User: The target is beta-1,4-N-acetylgalactosaminyltransferase bre-4-like isoform X1 from Cydia pomonella, possibly just one domain: MKQHMEYGIFIIEQAGTHPFNRGQLMNVGFLESQKMGSWECFIFHDVDLLPLDRRNLYQCGEQPRHLAAAVDTWDFKLPYDNLFGGVTAITLKQFKKVNGFSNRYWGWGGEDDDMFRRLWMMGYRITRYNMSVARYAMLRHSEAVPNPKRIHHLTRTKKKFKEDGLSSLKHVVIKRNLHQLYKHIIVNLKWEVDNIELLYLANMLFGDKL

The starting antibody Fv is: VH: QVQLQQSGPELVRPGASVKMSCKASGYTFIGSYMHWVKQRPGQALEWIGMIAVRKSAETLNQKFRGKATLNVDKSSNTAYMQLSSLTSEDSAVYYCARLFQGNFYWGQGTTLTVSS VL: DIQMTQSPASLSASVGETVTITCRASENIMNFLTWYQQKQGKSPQLLVYNANKLAEGVPSRFSGSGSGTQFSLKINSLQPEDFGGYFCQHQLGLISTFGGGTKLEVK

Folding the sequences together gives this model.
């Protein structure tokens, strides 16, 4: 049976010229949405995925849920068993317990695998609807200039997650567009560099001052 | 039928670069992940890295940063690996492998010989 | 960093014997452990996935067991075609780690 649920739709847009940081944007979405309501379930959703089966309910359970398990570009099969990307459902309790996503994954890939590791270490196990239900289509993107192979932020070595996540997130909201059906939040993300001096300088330039 | 067809053997001089290919067929290439693995004669497999085809986004084992570069040509369903500044230590068989349902499905390998 | 330690590095056995190869992970990797067979001069072939599930077309004399940090591949009643290399692998998302391998030789 279908349940009636309160919901909010939050679109988080990264401003500036730094590489895309999906994990920080998800953390920002969590923090900013909490300012606007008492949400207990969070659906972290890539914008290029379209659900294909109405039985794929966007709701949380006692365990984290991977909703986008059967994507058409993967021939509706998982590429690997511990995949936790695309569309995921995580409760407030679960997300806080793992300290959210890592802030250190600049560019595509890795932040979802890091989240899987966090969830596993905290005693959670990934759940999925049946593969016949968890079906998505990947929407076609217009072609852009290919990313250069300049850097990849993915590392196979995990740092202490208690120090990297919600507890270390720093962002500057540029604009909040509060529409009737959704909220659109444009943010600058703080680029995490090894140089502490650069970090202080960036914070000073973008911090709130009267 | 799923196939990974790798380019033929390479014989190159120290200090040169080489580019090898892996042509995929029988599955949806654009949404896939292609891995590269090194195996010296009589030795263990070494993971070089992977590329996410849709985003053309590589992830390299730290050991191979500066040595290997991964690319794809989406229109021809072909993955490429370039190795630079070759030495005798780079003489090996190099495999491409498709990650599918948590497992690797391997190409036939490309033999690289670096000879002074 | 997850390290995979495979033992023994080499093993001599006769046709008809039963052998066991082990793989140890430096961290709990649940059941995300794969076994491959690699005959000399050939690419690896999938044998066992998710620690204990036989790949399509693999003879039932092969079996995998274990979870967490300790895993085993058992080959009952060795056949001539079973001699060669064996590797374990852990796949953490898009990052792959291999064991050192085991060379199974005819005595």
């Amino acid at each position: 049976m279908k349940q009636h649920m309160e919901y909010g739709i939050f679109i988080i847009e990264q401003a500036g010229t730094h590489p895309f940081n999906r994990g920080q944007l998800m953390n920002v979405g969590f923090l900013e949405s909490q300012k606007m309501g008492s949400w207990e379930c969070f659906i972290f959703h890539d914008v290029d995925l379209l659900p294909l089966d109405r039985r794929n309910l966007y709701q949380c359970g006692e365990q984290p849920r991977h909703l986008a398990a059967a994507v058409d570009t993967w021939d509706f099969k998982l590429p690997y068993d511990n995949l936790f990307g695309g569309v995921t459902a995580i409760t407030l309790k679960q997300f806080k317990k793992v300290n959210g996503f890592s802030n250190r994954y600049w560019g595509w890939g890795g932040e979802d695998d890091d989240m899987f590791r966090r969830l596993w270490m905290m005693g959670y196990r990934i759940t999925r609807y049946n593969m016949s239900v968890a079906r998505y289509a990947m929407l076609r993107h217009s072609e852009a200039v290919p990313n250069p192979k300049r850097i990849h932020h993915l590392t196979r070595t995990k740092k202490k997650f208690k120090e990297d996540g919600l507890s270390s997130l720093k962002h500057v909201v540029i604009k909040r567009n509060l529409h009737q059906l959704y909220k659109h939040i444009i943010v600058n993300l703080k680029w995490e560099v090894d140089n502490i001096e650069l970090l202080y300088l960036a914070n000073m330039l973008f911090g709130d001052k009267l | 039928q799923v196939q990974l067809q790798q380019s033929g053997p390479e014989l190159v001089r120290p200090g040169a670069s080489v580019k090898m290919s892996c042509k995929a067929s029988g599955y949806t290439f654009i949404g896939s992940y292609m891995h590269w693995v090194k195996q010296r004669p009589g030795q263990a497999l070494e993971w070089i890295g992977m590329i996410a085809v849709r985003k053309s986004a590589e992830t390299l084992n730290q050991k191979f940063r500066g040595k290997a570069t991964l690319n794809v040509d989406k229109s021809s369903n072909t993955a490429y690996m370039q190795l630079s500044s070759l030495t005798s230590e780079d003489s090996a068989v190099y495999y491409c492998a498709r990650l599918f349902q948590g497992n690797f499905y391997w190409g036939q390998g490309t033999t690289l010989t670096v000879s002074s | 960093d997850i390290q995979m330690t495979q033992s023994p590095a080499s093993l001599s056995a006769s046709v008809g014997e039963t052998v066991t190869i082990t793989c140890r992970a430096s961290e709990n990797i649940m059941n995300f452990l794969t076994w491959y067979q690699q005959k000399q001069g050939k690419s690896p072939q999938l044998l066992v996935y998710n620690a204990n599930k036989l790949a399509e077309g693999v003879p039932s004399r092969f079996s995998g067991s274990g979870s967490g940090t300790q895993f085993s591949l058992k080959i009952n009643s060795l056949q001539p075609e079973d001699f060669g290399g064996y590797f374990c692998q852990h796949q953490l998302g898009l990052i792959s780690t291999f064991g050192g391998g085991t060379k199974l030789e005819v005595k």

Where does it sit?

Expert: The heavy chain meets the target's T73 to Y80 loop, W108 and M138. The light chain covers target Y80 to N82 and the helical residues F116, R117, W120 and L154. Numbering is sequential along each chain, with binder residues marked heavy or light. All structures and binding effects here are model predictions, not experimental findings.

User: Tell me plainly whether light E27K helps or harms binding.

Expert: It is predicted to harm it. Light E27 grazes target R117, and the mutant cannot be placed reliably. Reversing the charge beside an arginine plausibly turns attraction into repulsion. The starting design remains the current lead.

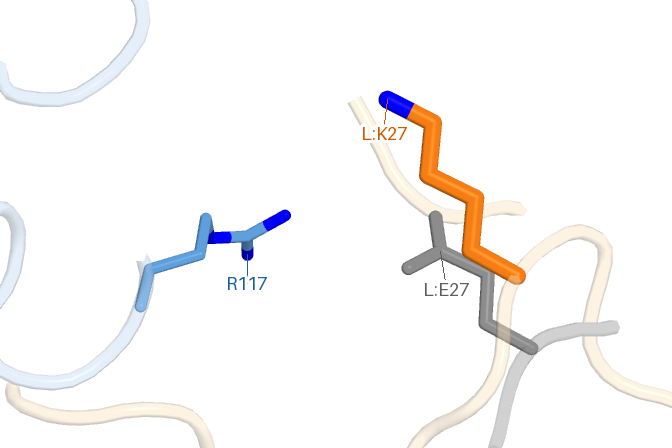
Light E27K beside target R117, with the old side chain gray, the new one orange and target residues blue. In every panel, a dashed line is a polar contact in that particular model; the text goes by what most predictions agree on, which may be fewer bonds.

User: Does heavy G31Y/R54T/Q101K help or hurt?

Expert: It hurts badly in the prediction and is dropped. In the lead, heavy G31 makes a backbone hydrogen bond to target W74, heavy R54 rests on target M138, and heavy Q101 pairs backbones with target L78 and P79. The mutant's placement is uncertain, and no single mutation can be blamed.

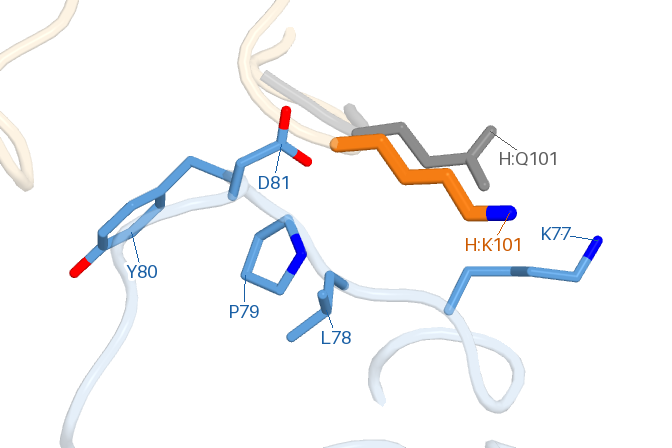
Heavy Q101K laid onto the earlier pose, with target K77 to D81.

User: How would you characterise the impact of light L94P on the bound state?

Expert: The modelled complex is strongly destabilised, so leucine stays. It lies against target Y80, whereas the proline variant finds no dependable pose. Proline may both shorten that hydrophobic contact and constrain CDR-L3.

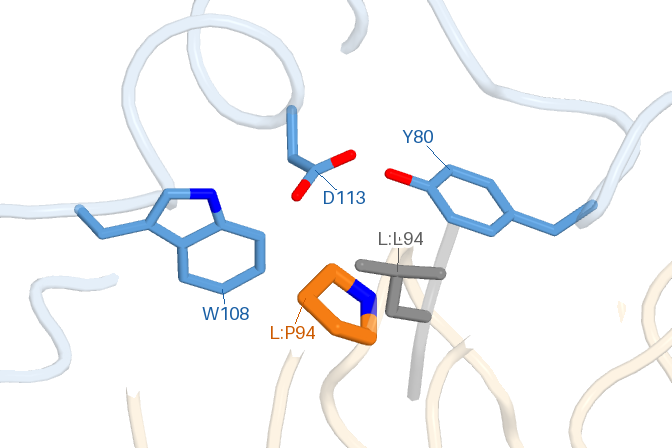
Light L94P with target Y80, W108 and D113.

User: Is heavy G31E with light E27P/G93E a help or a harm?

Expert: A large predicted harm, and it is discarded without a clear pose. Heavy G31 bonds to target W74, light E27 brushes target R117, and light G93 skims target Y80, N82 and D113. Glutamate might crowd either glycine site or repel D113, but these effects are not separated.

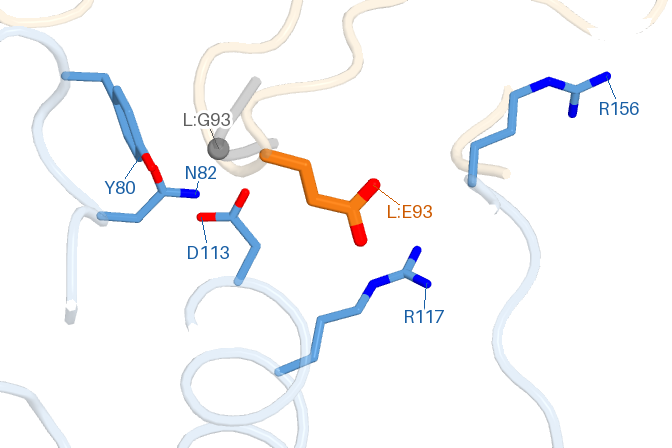
Light G93E laid onto the earlier pose, with target Y80, N82, D113, R117 and R156.

User: Does heavy F100M/Q101W with light M30F help or hurt?

Expert: It is expected to hurt, and the lead stands. Heavy F100 leans on target K77, heavy Q101 holds the backbone of target L78 and P79, and light M30 nestles against target F116 and W120. The new rings may fit poorly, though the mutant's geometry is unresolved.

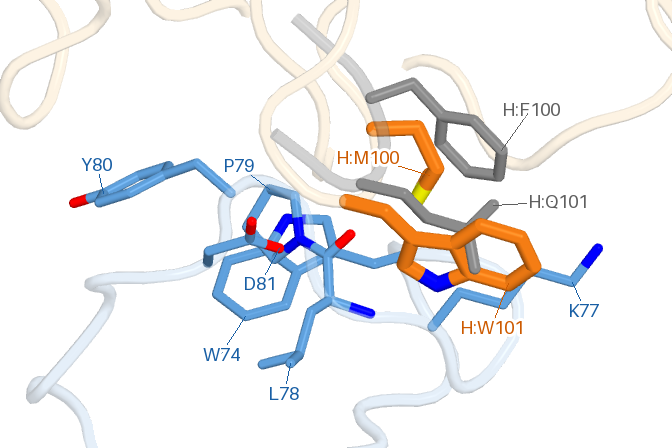
Heavy Q101W and F100M with target W74 and K77 to D81.

User: What does heavy T28M do to the bound state?

Expert: It sharply destabilises the predicted complex, so threonine is kept. Heavy T28 touches target T73 and hydrogen-bonds to target D75. The mutant has no trustworthy pose, perhaps because methionine is longer and lacks a hydroxyl for the aspartate.

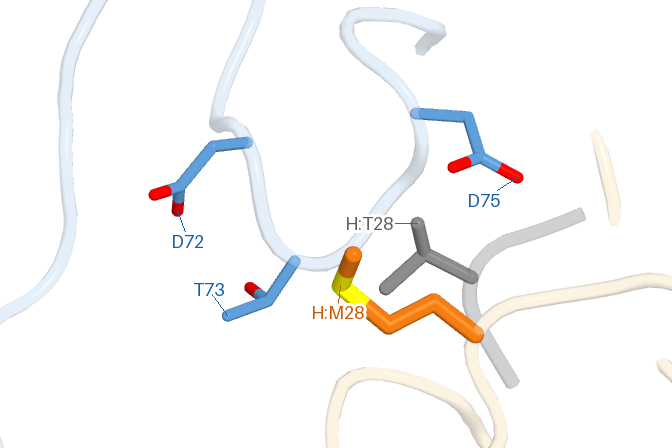
Heavy T28M with target D72, T73 and D75.

User: Tell me whether heavy R54Y/S56N with light L92F helps or harms.

Expert: It helps predicted binding and becomes the current lead. Heavy Y54 keeps target M138 and adds H141. Heavy N56 hydrogen-bonds to target E143, where serine had no stable partner. Light F92 spreads across target N82, D113, F116 and R117, where leucine met only R117. Light L94 also gains a backbone hydrogen bond to target R150. Longer reach and broader packing probably contribute, but the credit is shared.

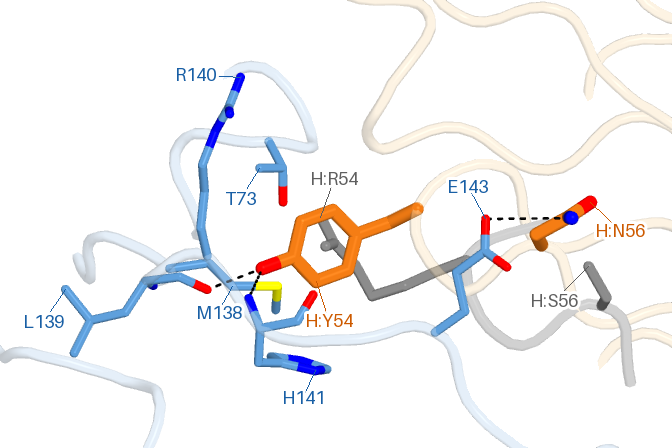
Heavy R54Y and S56N with target T73, M138 to H141, and E143.

User: Does heavy Y54W with light N50K/L94I help or hurt?

Expert: The prediction is that it hurts, so none is adopted at this step. Heavy W54 keeps target M138 but trades H141 for W74 and W108. Light K50 replaces a hydrogen bond to target D81 with a salt bridge, and heavy G31 gains a backbone bond to target T73. Light I94, however, loses target Y80, W108 and the backbone bond to R150, now merely resting against that arginine. The losses may outweigh the gains.

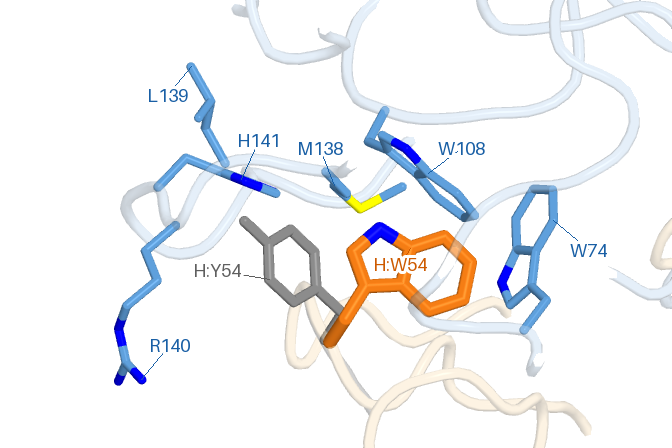
Heavy Y54W with target W74, W108 and M138 to H141.

User: How does heavy Y33F with light L94F/I95L affect the bound state?

Expert: It is greatly destabilised in the model, and the lead is unchanged. Heavy Y33 contacts target W74, P79 and W108, light L94 contacts target Y80, W108 and R150, and light I95 contacts target I151 and L154. The mutant cannot be positioned with confidence. All the replacements are hydrophobic, so shape or the lost hydroxyl may matter.

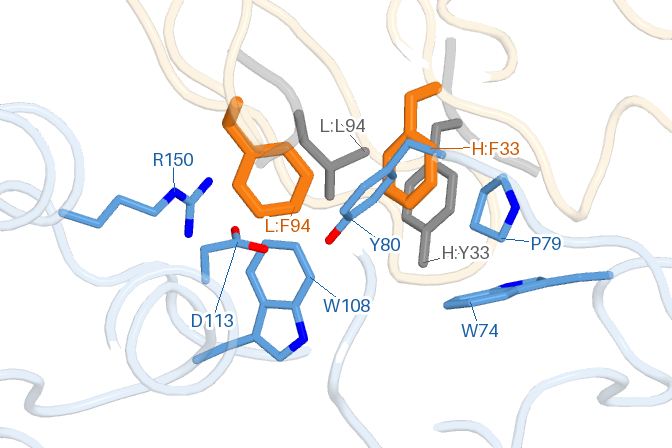
Light L94F and heavy Y33F with target W74, P79, Y80, W108, D113 and R150.

User: Plainly, does light F32L help or harm?

Expert: It is predicted to help, and the lead now carries it. Phenylalanine lay against target N82 and F116, while leucine sits against target D81. Heavy R98 gains a salt bridge to target D75 and heavy Q101 meets target K77, although light L94 loses its bond to target R150. The smaller side chain may let the whole Fv settle differently.

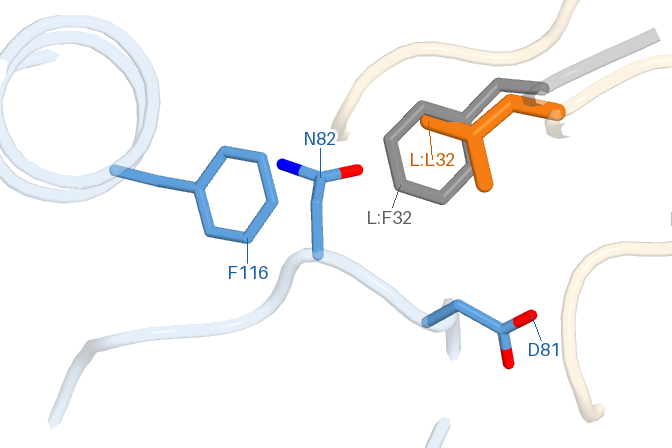
Light F32L with target D81, N82 and F116.

User: Does heavy Y27H/A52L with light M30H help or hurt?

Expert: It hurts predicted binding severely and is set aside, with no reliable pose. Heavy Y27 only grazes target D75, heavy A52 sits against target W108, and light M30 covers target F116 and W120. Crowding W108 or putting a polar ring on the aromatic patch could be responsible.

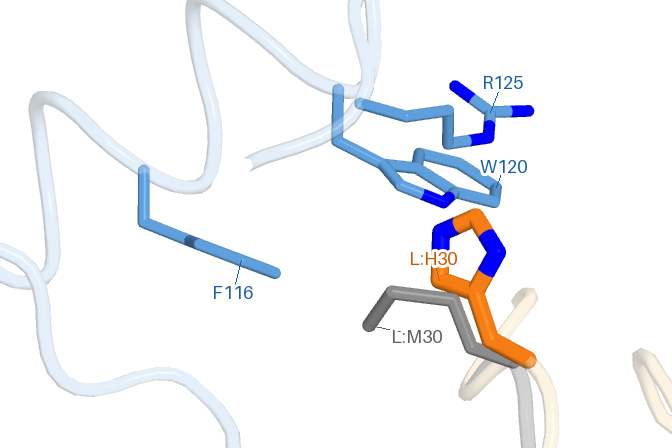
Light M30H laid onto the earlier pose, with target F116, W120 and R125.

User: How would you characterise the impact of heavy A52I/N56H/A57L?

Expert: The computed bound state is much less stable, so the lead holds. Both alanines touch target W108, heavy A57 also meets target P146, and heavy N56 hydrogen-bonds to target E143. The mutant's arrangement is unclear, but CDR-H2 may lack room for larger side chains here.

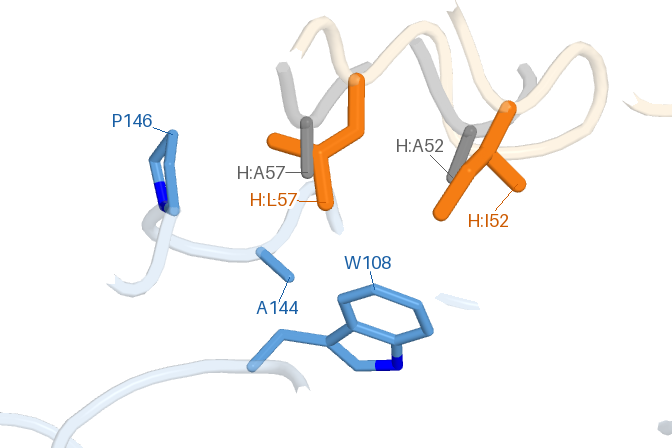
Heavy A57L and A52I with target W108, A144 and P146.

User: Tell me whether heavy L99P with light N50G/F92L helps or harms.

Expert: It does major predicted harm and is rejected. Heavy L99 rests on target Y80, light N50 now just brushes target D81, and light F92 covers target N82, D113 and F116. Every replacement is smaller, so lost packing is plausible, though no credible pose confirms it.

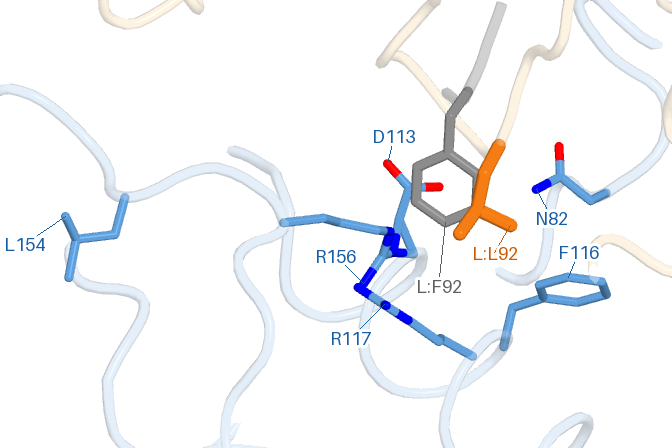
Light F92L with target N82, D113, F116, R117, L154 and R156.

User: Does heavy Y33I with light N28H/M30V help or hurt?

Expert: It is expected to hurt greatly and is not kept. Heavy Y33 lies on target W74 and P79, light N28 on target W120, and light M30 on target F116 and W120. The mutant's placement is doubtful. Shorter, branched side chains may not reach these rings.

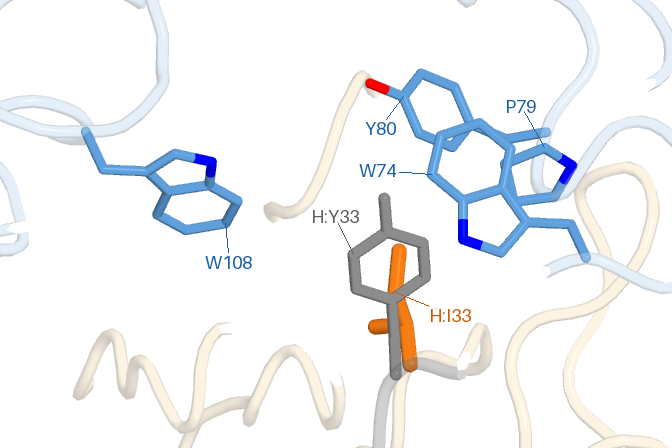
Heavy Y33I with target W74, P79, Y80 and W108.

User: What is the impact of heavy Q101W alone on the bound state?

Expert: It is strongly destabilised in the prediction, so glutamine remains. Heavy Q101 touches target K77 and pairs backbones with target L78 and P79. Tryptophan yields no settled pose, perhaps because its bulk disturbs that pairing. It could therefore have contributed to the earlier loss alongside heavy F100M and light M30F.

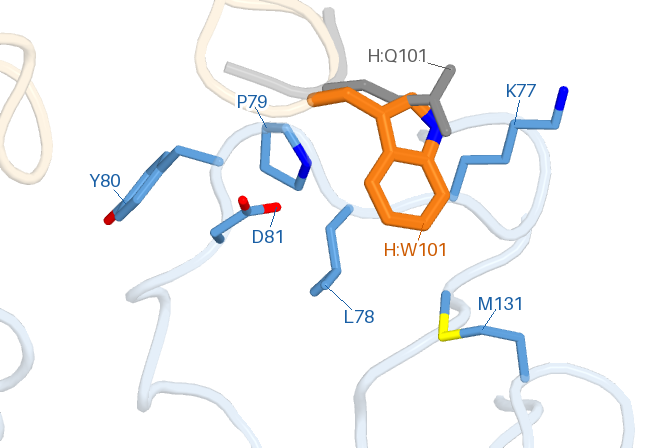
Heavy Q101W with target K77 to D81 and M131.

User: Does heavy K55Y/L99W with light L94Y help or harm binding?

Expert: It does considerable harm in the model, leaving the lead in place. Heavy K55 runs along target W108, H141 and A144, bonding to the A144 backbone. Heavy L99 and light L94 both meet target Y80, and the latter also meets target W108. Aromatic rings may overfill these spaces, but the pose is too uncertain to tell.

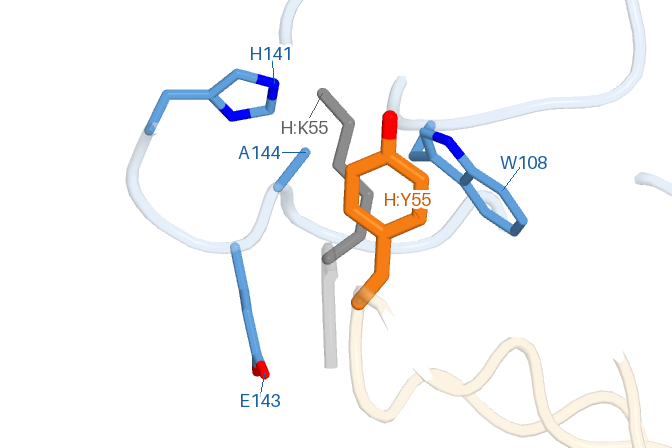
Heavy K55Y with target W108, H141, E143 and A144.

User: Does heavy Y54R/E58T with light N50K help or hurt?

Expert: It helps, by prediction, and becomes the current lead. The restored heavy R54 keeps target M138 and H141 and adds a salt bridge to target D48. Light K50 turns a faint contact with target D81 into a salt bridge. Heavy T58, like the glutamate, only skims target P146. Light D1 gains contact with target T155, while light E27 loses a salt bridge to target R117. The new charge pairs probably help, but neither is isolated, and light N50K also appeared in a losing combination.

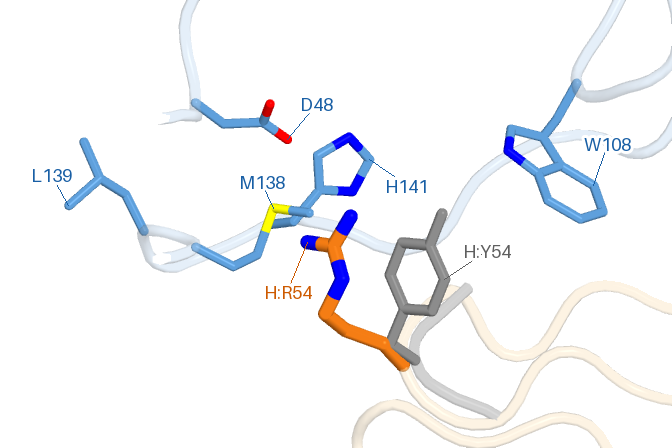
Heavy Y54R with target D48, W108, M138, L139 and H141.

User: Which design is best overall, and what does this target want?

Expert: The best design is this latest lead: VH: QVQLQQSGPELVRPGASVKMSCKASGYTFIGSYMHWVKQRPGQALEWIGMIAVRKNATTLNQKFRGKATLNVDKSSNTAYMQLSSLTSEDSAVYYCARLFQGNFYWGQGTTLTVSS VL: DIQMTQSPASLSASVGETVTITCRASENIMNLLTWYQQKQGKSPQLLVYKANKLAEGVPSRFSGSGSGTQFSLKINSLQPEDFGGYFCQHQFGLISTFGGGTKLEVK

It carries heavy S56N/E58T and light F32L/N50K/L92F. Its predicted binding is far better than the start's, with moderate confidence in the interface.

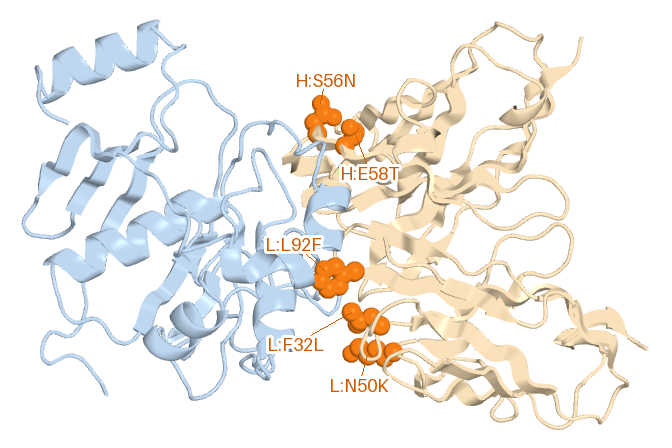
The final complex, with the target pale blue, the binder pale orange and side chains that differ from the start as orange spheres.

The predictions favor complementary partners for the target's acids: heavy R54 for D48, heavy T28 and R98 for D75, light K50 for D81, and heavy N56 for E143. They also favor preserving the backbone bonds from heavy G31, Q101 and G102 to the target's W74 to P79 stretch.

The target's aromatic surfaces appear to want closely fitted side chains: heavy Y33 on W74, leucines at heavy 99 and light 94 on Y80, small heavy A52 and A57 beside W108, and light M30 and F92 around F116. At light 32, leucine is preferred to phenylalanine.

The clearest things to avoid, each predicted to harm binding on its own, are heavy T28M, heavy Q101W, light E27K and light L94P. Extra bulk around target Y80 and W108 also looks unfavorable, though that evidence comes only from combined mutations.